Mutating a helical minibinder against ferritin

The starting design was a 63-residue minibinder, modelled with its second and third helices lying against a mostly helical patch of ferritin, the iron-storage protein.

Starting design: DDFFYRFLLRFLRRFSRRNPRKRRYVNFFLRMLRRFYRKNKDGRKRFRVFRAAFKWFLRFLRR

Ferritin target: MPMLSKPMQDALNCQINVEFASANQYLALSAFFERINMKGCAHWMRIQHEEELAHGMKILDYIHDRDGEVTIGTVEAPDTNWGTPQEGFQAALDGERQNSKQIGDLVELATSEKDHSTHAFLQWFVNEQIEEEATAQDIIDKLTFVGDDRTGQFMIDQELAQRVPPPETQAEQD

Here is the predicted structure of the unmutated complex.
Amino acid sequence: MPMLSKPMQDALNCQINVEFASANQYLALSAFFERINMKGCAHWMRIQHEEELAHGMKILDYIHDRDGEVTIGTVEAPDTNWGTPQEGFQAALDGERQNSKQIGDLVELATSEKDHSTHAFLQWFVNEQIEEEATAQDIIDKLTFVGDDRTGQFMIDQELAQRVPPPETQAEQD
Amino acid sequence: DDFFYRFLLRFLRRFSRRNPRKRRYVNFFLRMLRRFYRKNKDGRKRFRVFRAAFKWFLRFLRR
Repeated sequence: MPMLSKPMQDALNCQINVEFASANQYLALSAFFERINMKGCAHWMRIQHEEELAHGMKILDYIHDRDGEVTIGTVEAPDTNWGTPQEGFQAALDGERQNSKQIGDLVELATSEKDHSTHAFLQWFVNEQIEEEATAQDIIDKLTFVGDDRTGQFMIDQELAQRVPPPETQAEQD
Repeated sequence: DDFFYRFLLRFLRRFSRRNPRKRRYVNFFLRMLRRFYRKNKDGRKRFRVFRAAFKWFLRFLRR
């Protein structure tokens, strides 16, 4: 199997750092929702934090599968406060949109280098980002629908409290 | 825009008559639907949000 190019290896290592920064942002959002007593939203964010860590590990494992060298960089501290529940989930959506752009850049690099293995590997992330953006947008739309109505906010919070990790991730952790 | 809103109103009212046990959920959705419609005049935002709200309501129906 051809080795990863230096540019591709560097870009993949940079993406690990992006995924870990995203994980820290979701953890900070979880803490924010705990502070405003929206424990279902906090739980939802905590599950997403774990999934972003898994995304980083998925890239790390791929680099090793290609006999590449993994490097772990500095992750900047995330924000600590958001105003409303809607603004918190908007920050999540904005982060997912930025990550989608960065995944797209990786796909372009893999294409230009004719790195077919990396192109195929990245398709999982392309599809994941479609779902991540759609899920965040749906939650924002429901929060926008109910506005500041306390009953509506409570109902959405209770729904988000029921999120479970994906079954595949749970089985691997056992 | 007004068509989708009228459709949702008719659907929710008919559903309420056929399903009295879920009447409180329907009344909640009707209240939020009317409130949102009055506050938000942007047709594109209305359509997106109404679609999300309708999907959300359908999930309550299946529970």

Residues numbered above 100 belong to the target, and all others to the binder. The binder's Phe29, Met32, Leu33, Phe36, Val49, Ala53 and Trp56 gathered around ferritin's Phe145, while Tyr25, Phe28 and Phe60 lay against Met155. Around this hydrophobic centre, arginines and a lysine paired with the acidic Asp138, Asp141, Asp148, Asp149 and Glu159. All structures and outcomes here came from a prediction model, so real binding may differ.

Round 1 changed Phe36 to Arg, Arg48 to Lys and Arg63 to Gly. Phe36 had packed on Thr144 and Phe145, Arg48 had lain against Gln137 and formed a salt bridge with Asp141, and Arg63 had only grazed Gln162. The result was a large predicted loss, and the binder could no longer be placed with confidence. Putting a charge beside Phe145 may have been costly, although the three mutations could not be separated.

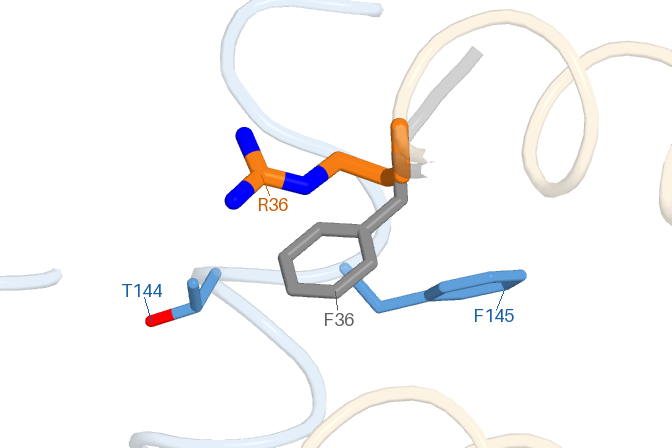
Phe36 to Arg near Thr144 and Phe145, with the old side chain in gray, the new one in orange and target residues in blue. The close-ups each come from a single predicted structure, whose polar contacts are dashed; only those that persist from model to model count as bonds in the text.

Round 2 mutated only Leu33 to Lys, in the second helix, where the leucine had rested on Phe145. The predicted effect was strongly negative, with no reliable binding position. Burying a lysine strips water from its charged tip, and this hydrophobic spot probably offered nothing in return.

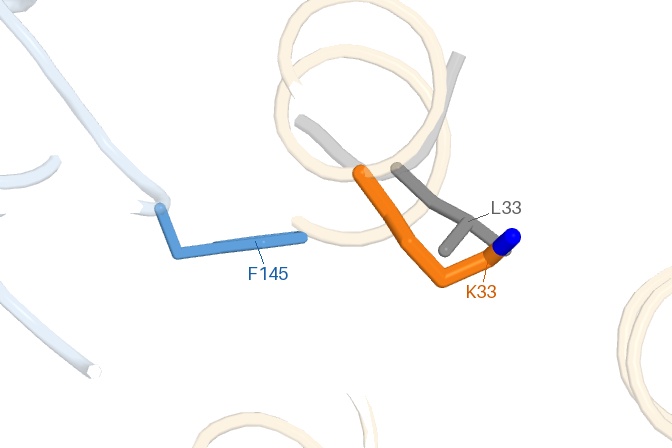
Leu33 to Lys beside the target's Phe145.

Round 3 combined Arg31 to Glu, Phe36 to Leu and Arg63 to Gly. Arg31 had paired with Asp149, Phe36 had covered Thr144 and Phe145, and Arg63 had brushed Gln162. Together they gave a predicted loss. Glu31 and Gly63 made no lasting contact, and Leu36 scarcely reached Phe145. The Arg35 bridge to Asp148 also went, as did the packing of Phe28 on Thr151 and Trp56 on Phe145. An acid facing an acidic loop and a smaller side chain at 36 could each have contributed.

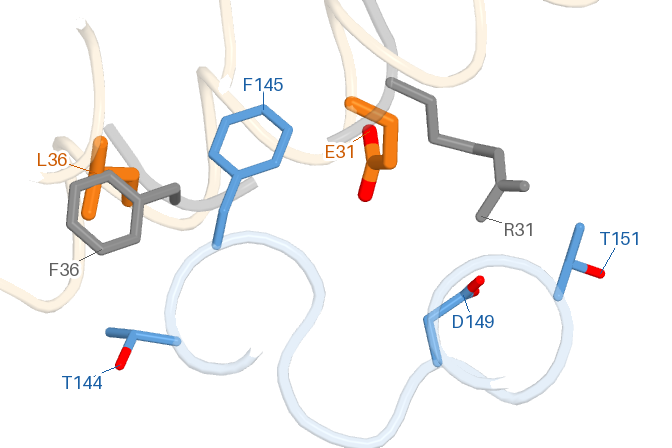
Phe36 to Leu and Arg31 to Glu, with Thr144, Phe145, Asp149 and Thr151.

In round 4, Met32 to Phe replaced a flexible side chain that had packed on Phe145, Val146 and Asp149. A large predicted loss followed, even though the ring kept those contacts and added Gly152. The contacts did not explain this, but a rigid ring may have fitted poorly among its existing neighbours.

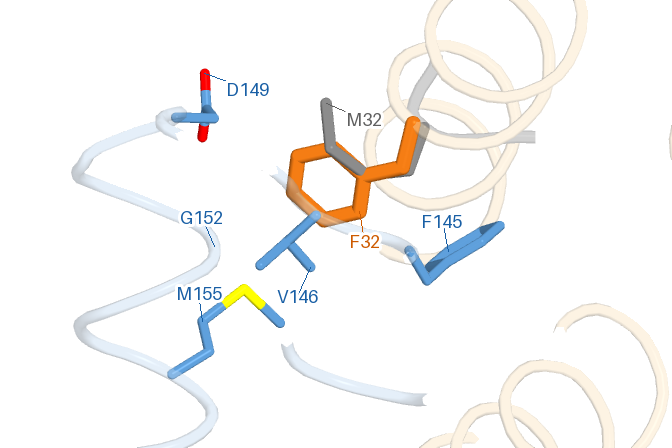
Met32 to Phe among Phe145, Val146, Asp149, Gly152 and Met155.

Round 5 tried Phe36 to Trp, enlarging the ring that lay on Thr144 and Phe145. The predicted effect was negative. Trp36 kept Phe145 but lost Thr144, and Trp56 came away from Phe145. Since leucine had also packed less fully here, the site seemed to favor the particular shape of phenylalanine.

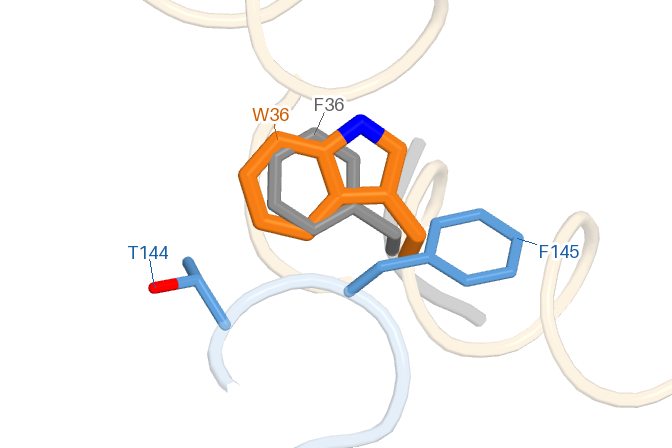
Phe36 to Trp next to Thr144 and Phe145.

Round 6 shortened another side chain resting on Phe145, with Leu33 to Ala. This brought a predicted gain, and the variant became the best design so far, carrying Ala33 into later rounds. The alanine still packed on Phe145, although Trp56 no longer did. A methyl group probably left the target's ring more room while keeping its surroundings nonpolar, which lysine had not done.

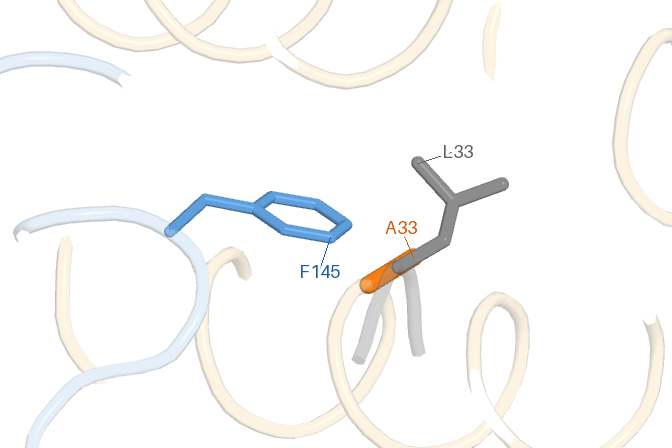
Leu33 to Ala beside Phe145.

Round 7 introduced Phe29 to His, Arg35 to Trp and Ala52 to Gly. The original residues had, respectively, packed on Phe145, formed a salt bridge with Asp148 and sat against Asp141. The predicted loss was large, and the binder's placement became uncertain. A more polar ring at the centre, a missing charge and a helix-loosening glycine were all possible causes.

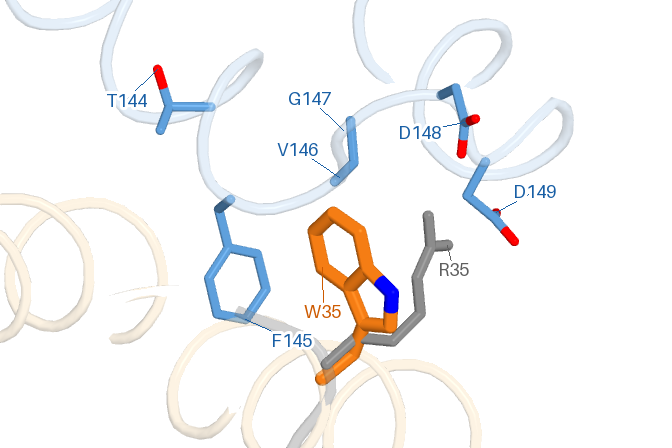
Arg35 to Trp near the target stretch from Thr144 to Asp149, with the variant overlaid on the earlier design's pose.

Round 8 made Ala33 to Phe, Arg48 to Lys and Trp56 to Arg. Ala33 had touched Phe145, and Arg48 had met Gln137 and Asp141. Trp56 had spread over Lys142, Val146, Met155 and Ile156 while hydrogen bonding to Glu159. The predicted effect was heavily negative, leaving no dependable model of the complex. Phenylalanine may have crowded position 33, and arginine seemed a poor substitute for a broad ring on a largely nonpolar surface.

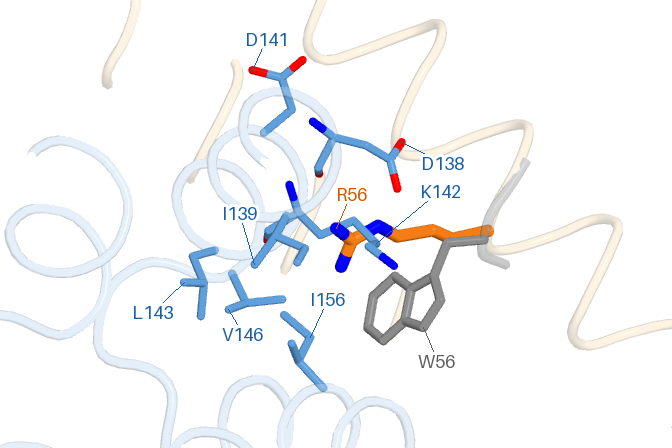
Trp56 to Arg, overlaid on the earlier design's pose, with nearby target residues including Lys142, Val146 and Ile156.

Round 9 tested Met32 to Tyr, at the methionine lying on Phe145, Val146 and Asp149. It produced a large predicted loss. Tyrosine kept those contacts, reached Gly152, and hydrogen bonded to Asp149 and the Gly152 backbone. However, Arg31 lost its bridge to Asp149 and Ala52 left Asp141. In these surroundings, making room for a ring may have cost more than the new bonds returned.

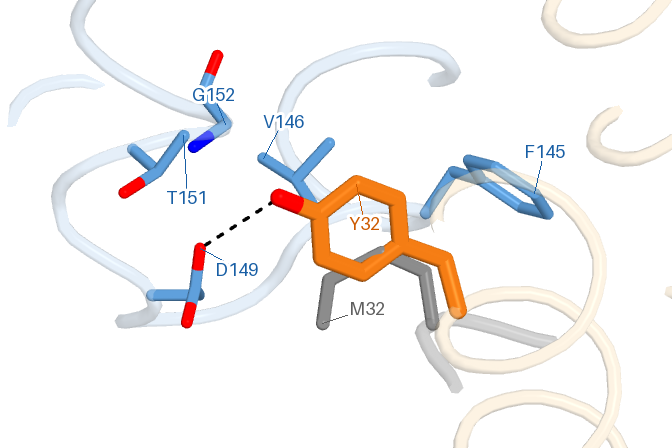
Met32 to Tyr with Phe145, Val146, Asp149, Thr151 and Gly152.

Round 10 altered the third helix with Arg48 to Lys, Ala52 to Tyr and Trp56 to Lys. Arg48 had met Gln137 and Asp141, Ala52 had lain on Asp141, and Trp56 had spanned the patch around Val146 and Met155. Again the predicted effect was strongly negative, and no trustworthy pose emerged. Losing the tryptophan's surface was a plausible cause, as was added bulk against Asp141.

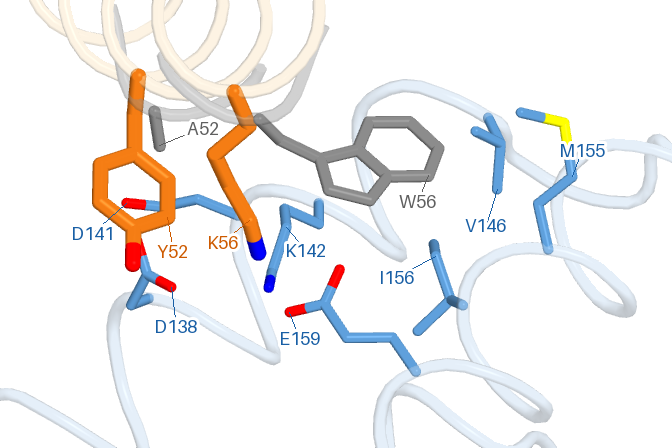
Trp56 to Lys and Ala52 to Tyr, overlaid on the earlier design's pose, near target residues including Asp141, Lys142, Met155 and Glu159.

Round 11 brought together Phe28 to Met, Lys45 to Pro and Arg59 to Glu. Phe28 had covered Thr151, Gly152 and Met155, and Lys45 had just reached Thr144. Arg59 had paired with Glu159 while sitting near the like-charged Lys142. The set gave a large predicted loss. Met28 kept Thr151 and Met155, but Pro45 and Glu59 held no stable contact. Proline may have disturbed the third helix, and Glu159 may have repelled the new glutamate.

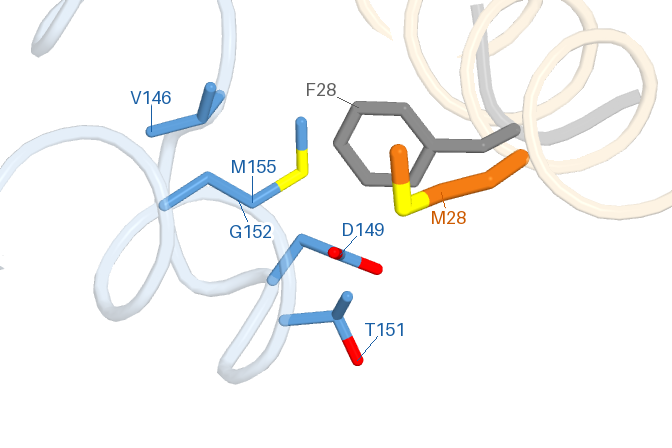
Phe28 to Met with Val146, Asp149, Thr151, Gly152 and Met155.

Round 12 changed Arg48 to His, Phe50 to Lys and Trp56 to Tyr. Arg48 had bridged to Asp141, Phe50 had packed on Phe145, and Trp56 had made its broad contact around Val146. The predicted effect was sharply negative, and the binder shifted. His48 and Lys50 made no steady contact, and Tyr56 kept only Lys142. Phe29 and Ala33 left Phe145 and Met32 left Val146, while Phe28 moved onto Val146 and Asp149 and Arg35 bonded to the Phe145 backbone. Weakening the third helix's hold apparently unseated the second helix too.

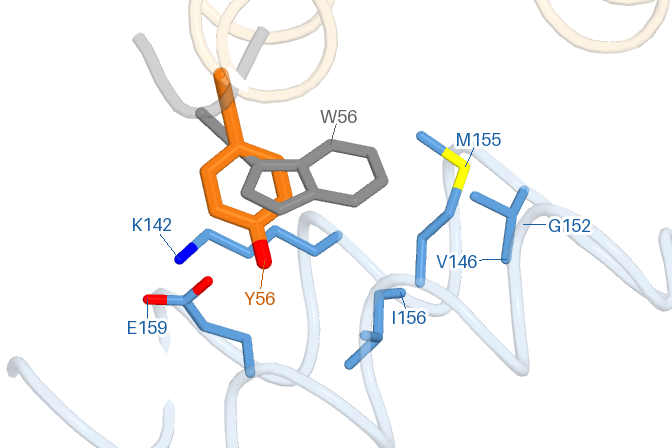
Trp56 to Tyr with Lys142, Val146, Gly152, Met155, Ile156 and Glu159.

Round 13 moved to the first helix with Phe4 to Leu, where the phenylalanine had no regular contact with ferritin. The predicted effect was neutral, and the mutation was not kept. Leu4 also stayed clear of the target, which probably explained the result, although Ala52 slipped off Asp141.

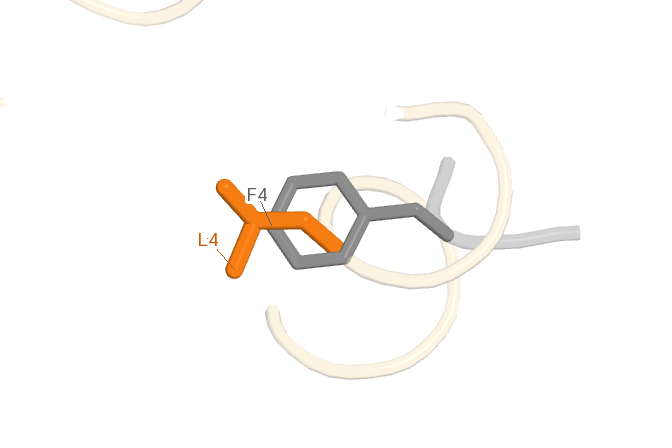
Phe4 to Leu, with no target residue near enough to draw.

Round 14 made Asn19 to His, at a loop residue that had no lasting contact with the target. The prediction was essentially unchanged, so Asn19 stayed. Histidine found no partner either, and this exchange of polar residues presumably mattered little to the interface.

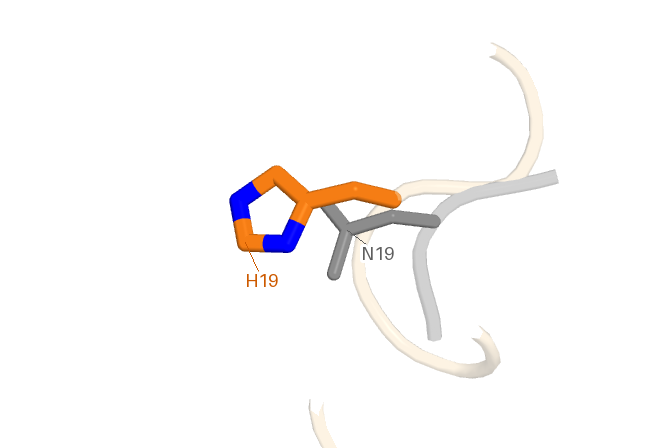
Asn19 to His, with no target residue within drawing range.

Round 15 combined Arg31 to Ile, Phe50 to Trp and Arg59 to Phe. The arginines had paired with Asp149 and Glu159, and Phe50 had rested on Phe145. The outcome was a large predicted loss. Trp50 still packed on Phe145, but Ile31 and Phe59 found no steady partners, and Arg35 lost its bridge to Asp148. Hydrophobic side chains probably suited the acidic rim poorly, though the larger ring at 50 could have shared the blame.

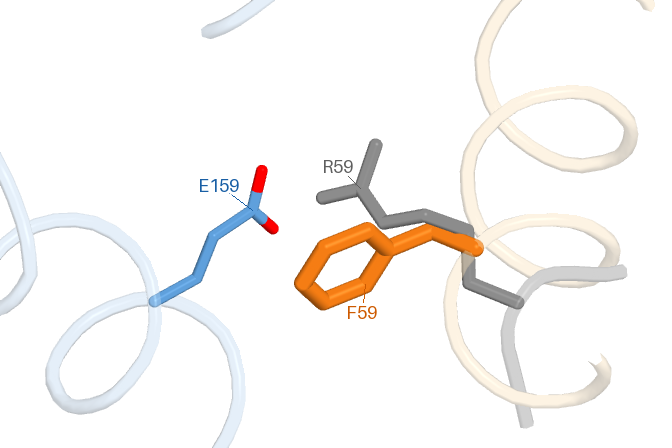
Arg59 to Phe near Glu159.

Round 16 revisited Met32 to Phe, now alongside Ala33, with the methionine still on Phe145, Val146 and Asp149. The predicted loss was large once more. The ring again kept those contacts and added Gly152, so any room freed at 33 seemed not to help.

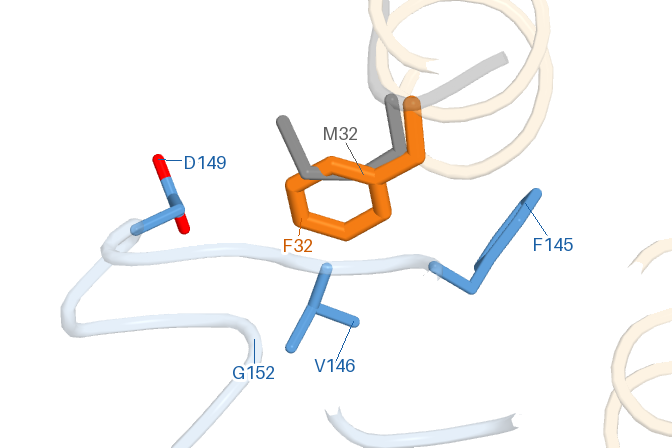
Met32 to Phe with Phe145, Val146, Asp149 and Gly152.

Round 17 made Phe29 to Met, Lys45 to Gln and Phe60 to Tyr. Phe29 had packed on Phe145, Lys45 had skimmed Thr144, and Phe60 had lain on Met155. The net predicted effect was neutral, and none was retained. Met29 and Gln45 kept their predecessors' contacts, while Tyr60 left Met155 and Phe36 left Phe145. Val49 gained Thr144 and Trp56 regained Phe145, so these shifts may have cancelled out.

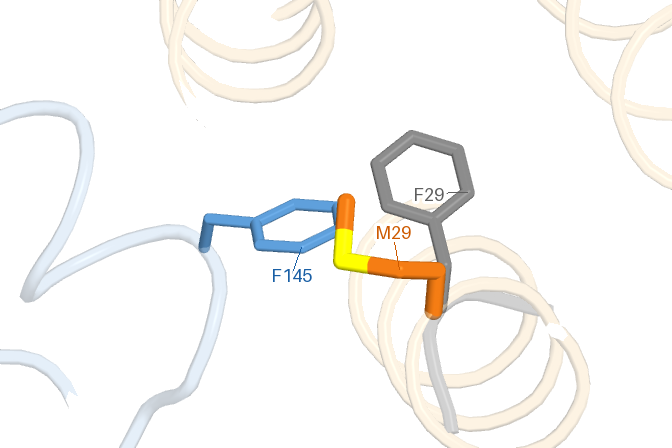
Phe29 to Met beside Phe145.

Round 18 joined Phe28 to His, Met32 to Tyr and Phe57 to Ala. Phe28 had covered Thr151, Gly152 and Met155, Met32 had packed on Phe145, Val146 and Asp149, and Phe57 had no steady target contact. The predicted effect was positive, and all three entered the best design so far. His28 touched only Thr151, while Tyr32 made the same packing and hydrogen bonds as in round 9, this time with the Arg31 bridge intact. Leu8 and Trp56 gained Phe145 and Phe29 gained Met155, although Phe36 left Phe145 and Ala52 left Asp141.

Because tyrosine alone had brought a large predicted loss, the change at 28, at 57 or at both must have made the difference. Phe28 and either ring at 32 had all reached Gly152, so the smaller histidine may have relieved crowding there. Alanine at 57 could also have let the helices repack.

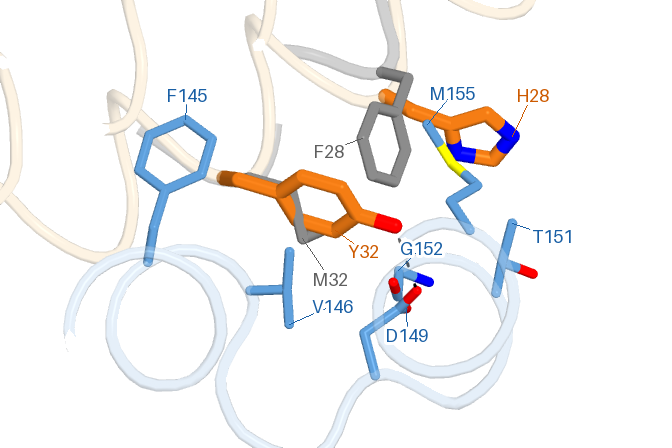
Met32 to Tyr and Phe28 to His, with Phe145, Val146, Asp149, Thr151, Gly152 and Met155.

Round 19 tried Arg31 to Phe, Ala53 to Gly and Lys55 to Arg. Arg31 had paired with Asp149, Ala53 had packed on Phe145, and Lys55 by then only brushed Asp138. This gave a predicted loss. Arg55 formed a salt bridge with Asp138 and Ala52 returned to Asp141, but Phe31 and Gly53 hardly touched their former partners. The new bridge apparently did not make up for what was given up at 31 and 53.

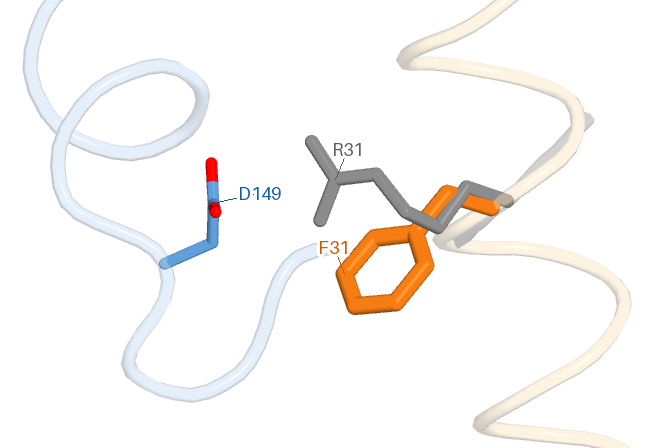
Arg31 to Phe near Asp149.

The best design overall was the one from round 18, carrying Phe28 to His, Met32 to Tyr, Leu33 to Ala and Phe57 to Ala. It showed a large predicted gain over the start, and its interface was modelled with confidence.

Final design: DDFFYRFLLRFLRRFSRRNPRKRRYVNHFLRYARRFYRKNKDGRKRFRVFRAAFKWALRFLRR

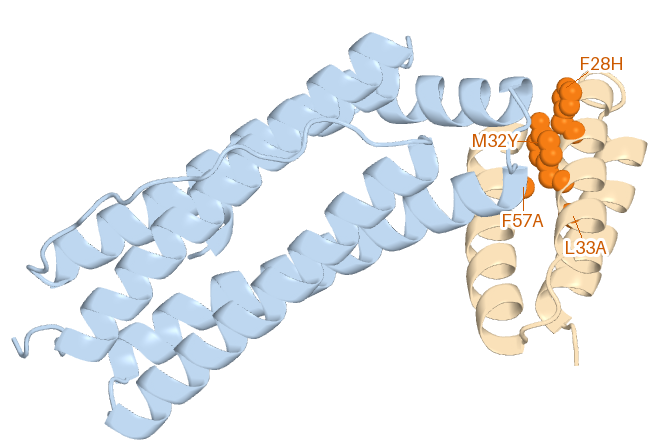
The whole final complex, with ferritin in pale blue, the binder in pale orange and side chains that differ from the start as orange spheres.

The predictions favored a fitted, nonpolar cradle for ferritin's Phe145, built from the binder's Leu8, Phe29, Tyr32, Ala33, Val49, Phe50, Ala53 and Trp56. Position 33 did best small and uncharged, and position 36, against Thr144, did best as phenylalanine. Trp56 also reached Lys142, Val146, Met155, Ile156 and Glu159, with Phe29 and Phe60 helping to cover Met155. Tyrosine at 32 supplied hydrogen bonds to Asp149 and the Gly152 backbone, but was favored only in company with the smaller His28 and Ala57.

At the rim, the predictions favored arginines at 31, 48 and 59, facing Asp149, Asp141 and Glu159. Every variant that replaced one of these or Trp56 was a predicted loss, although none was changed alone. The changes to avoid appeared to be charges beside Phe145, acidic or hydrophobic replacements for the rim arginines, and larger rings added without room to hold them.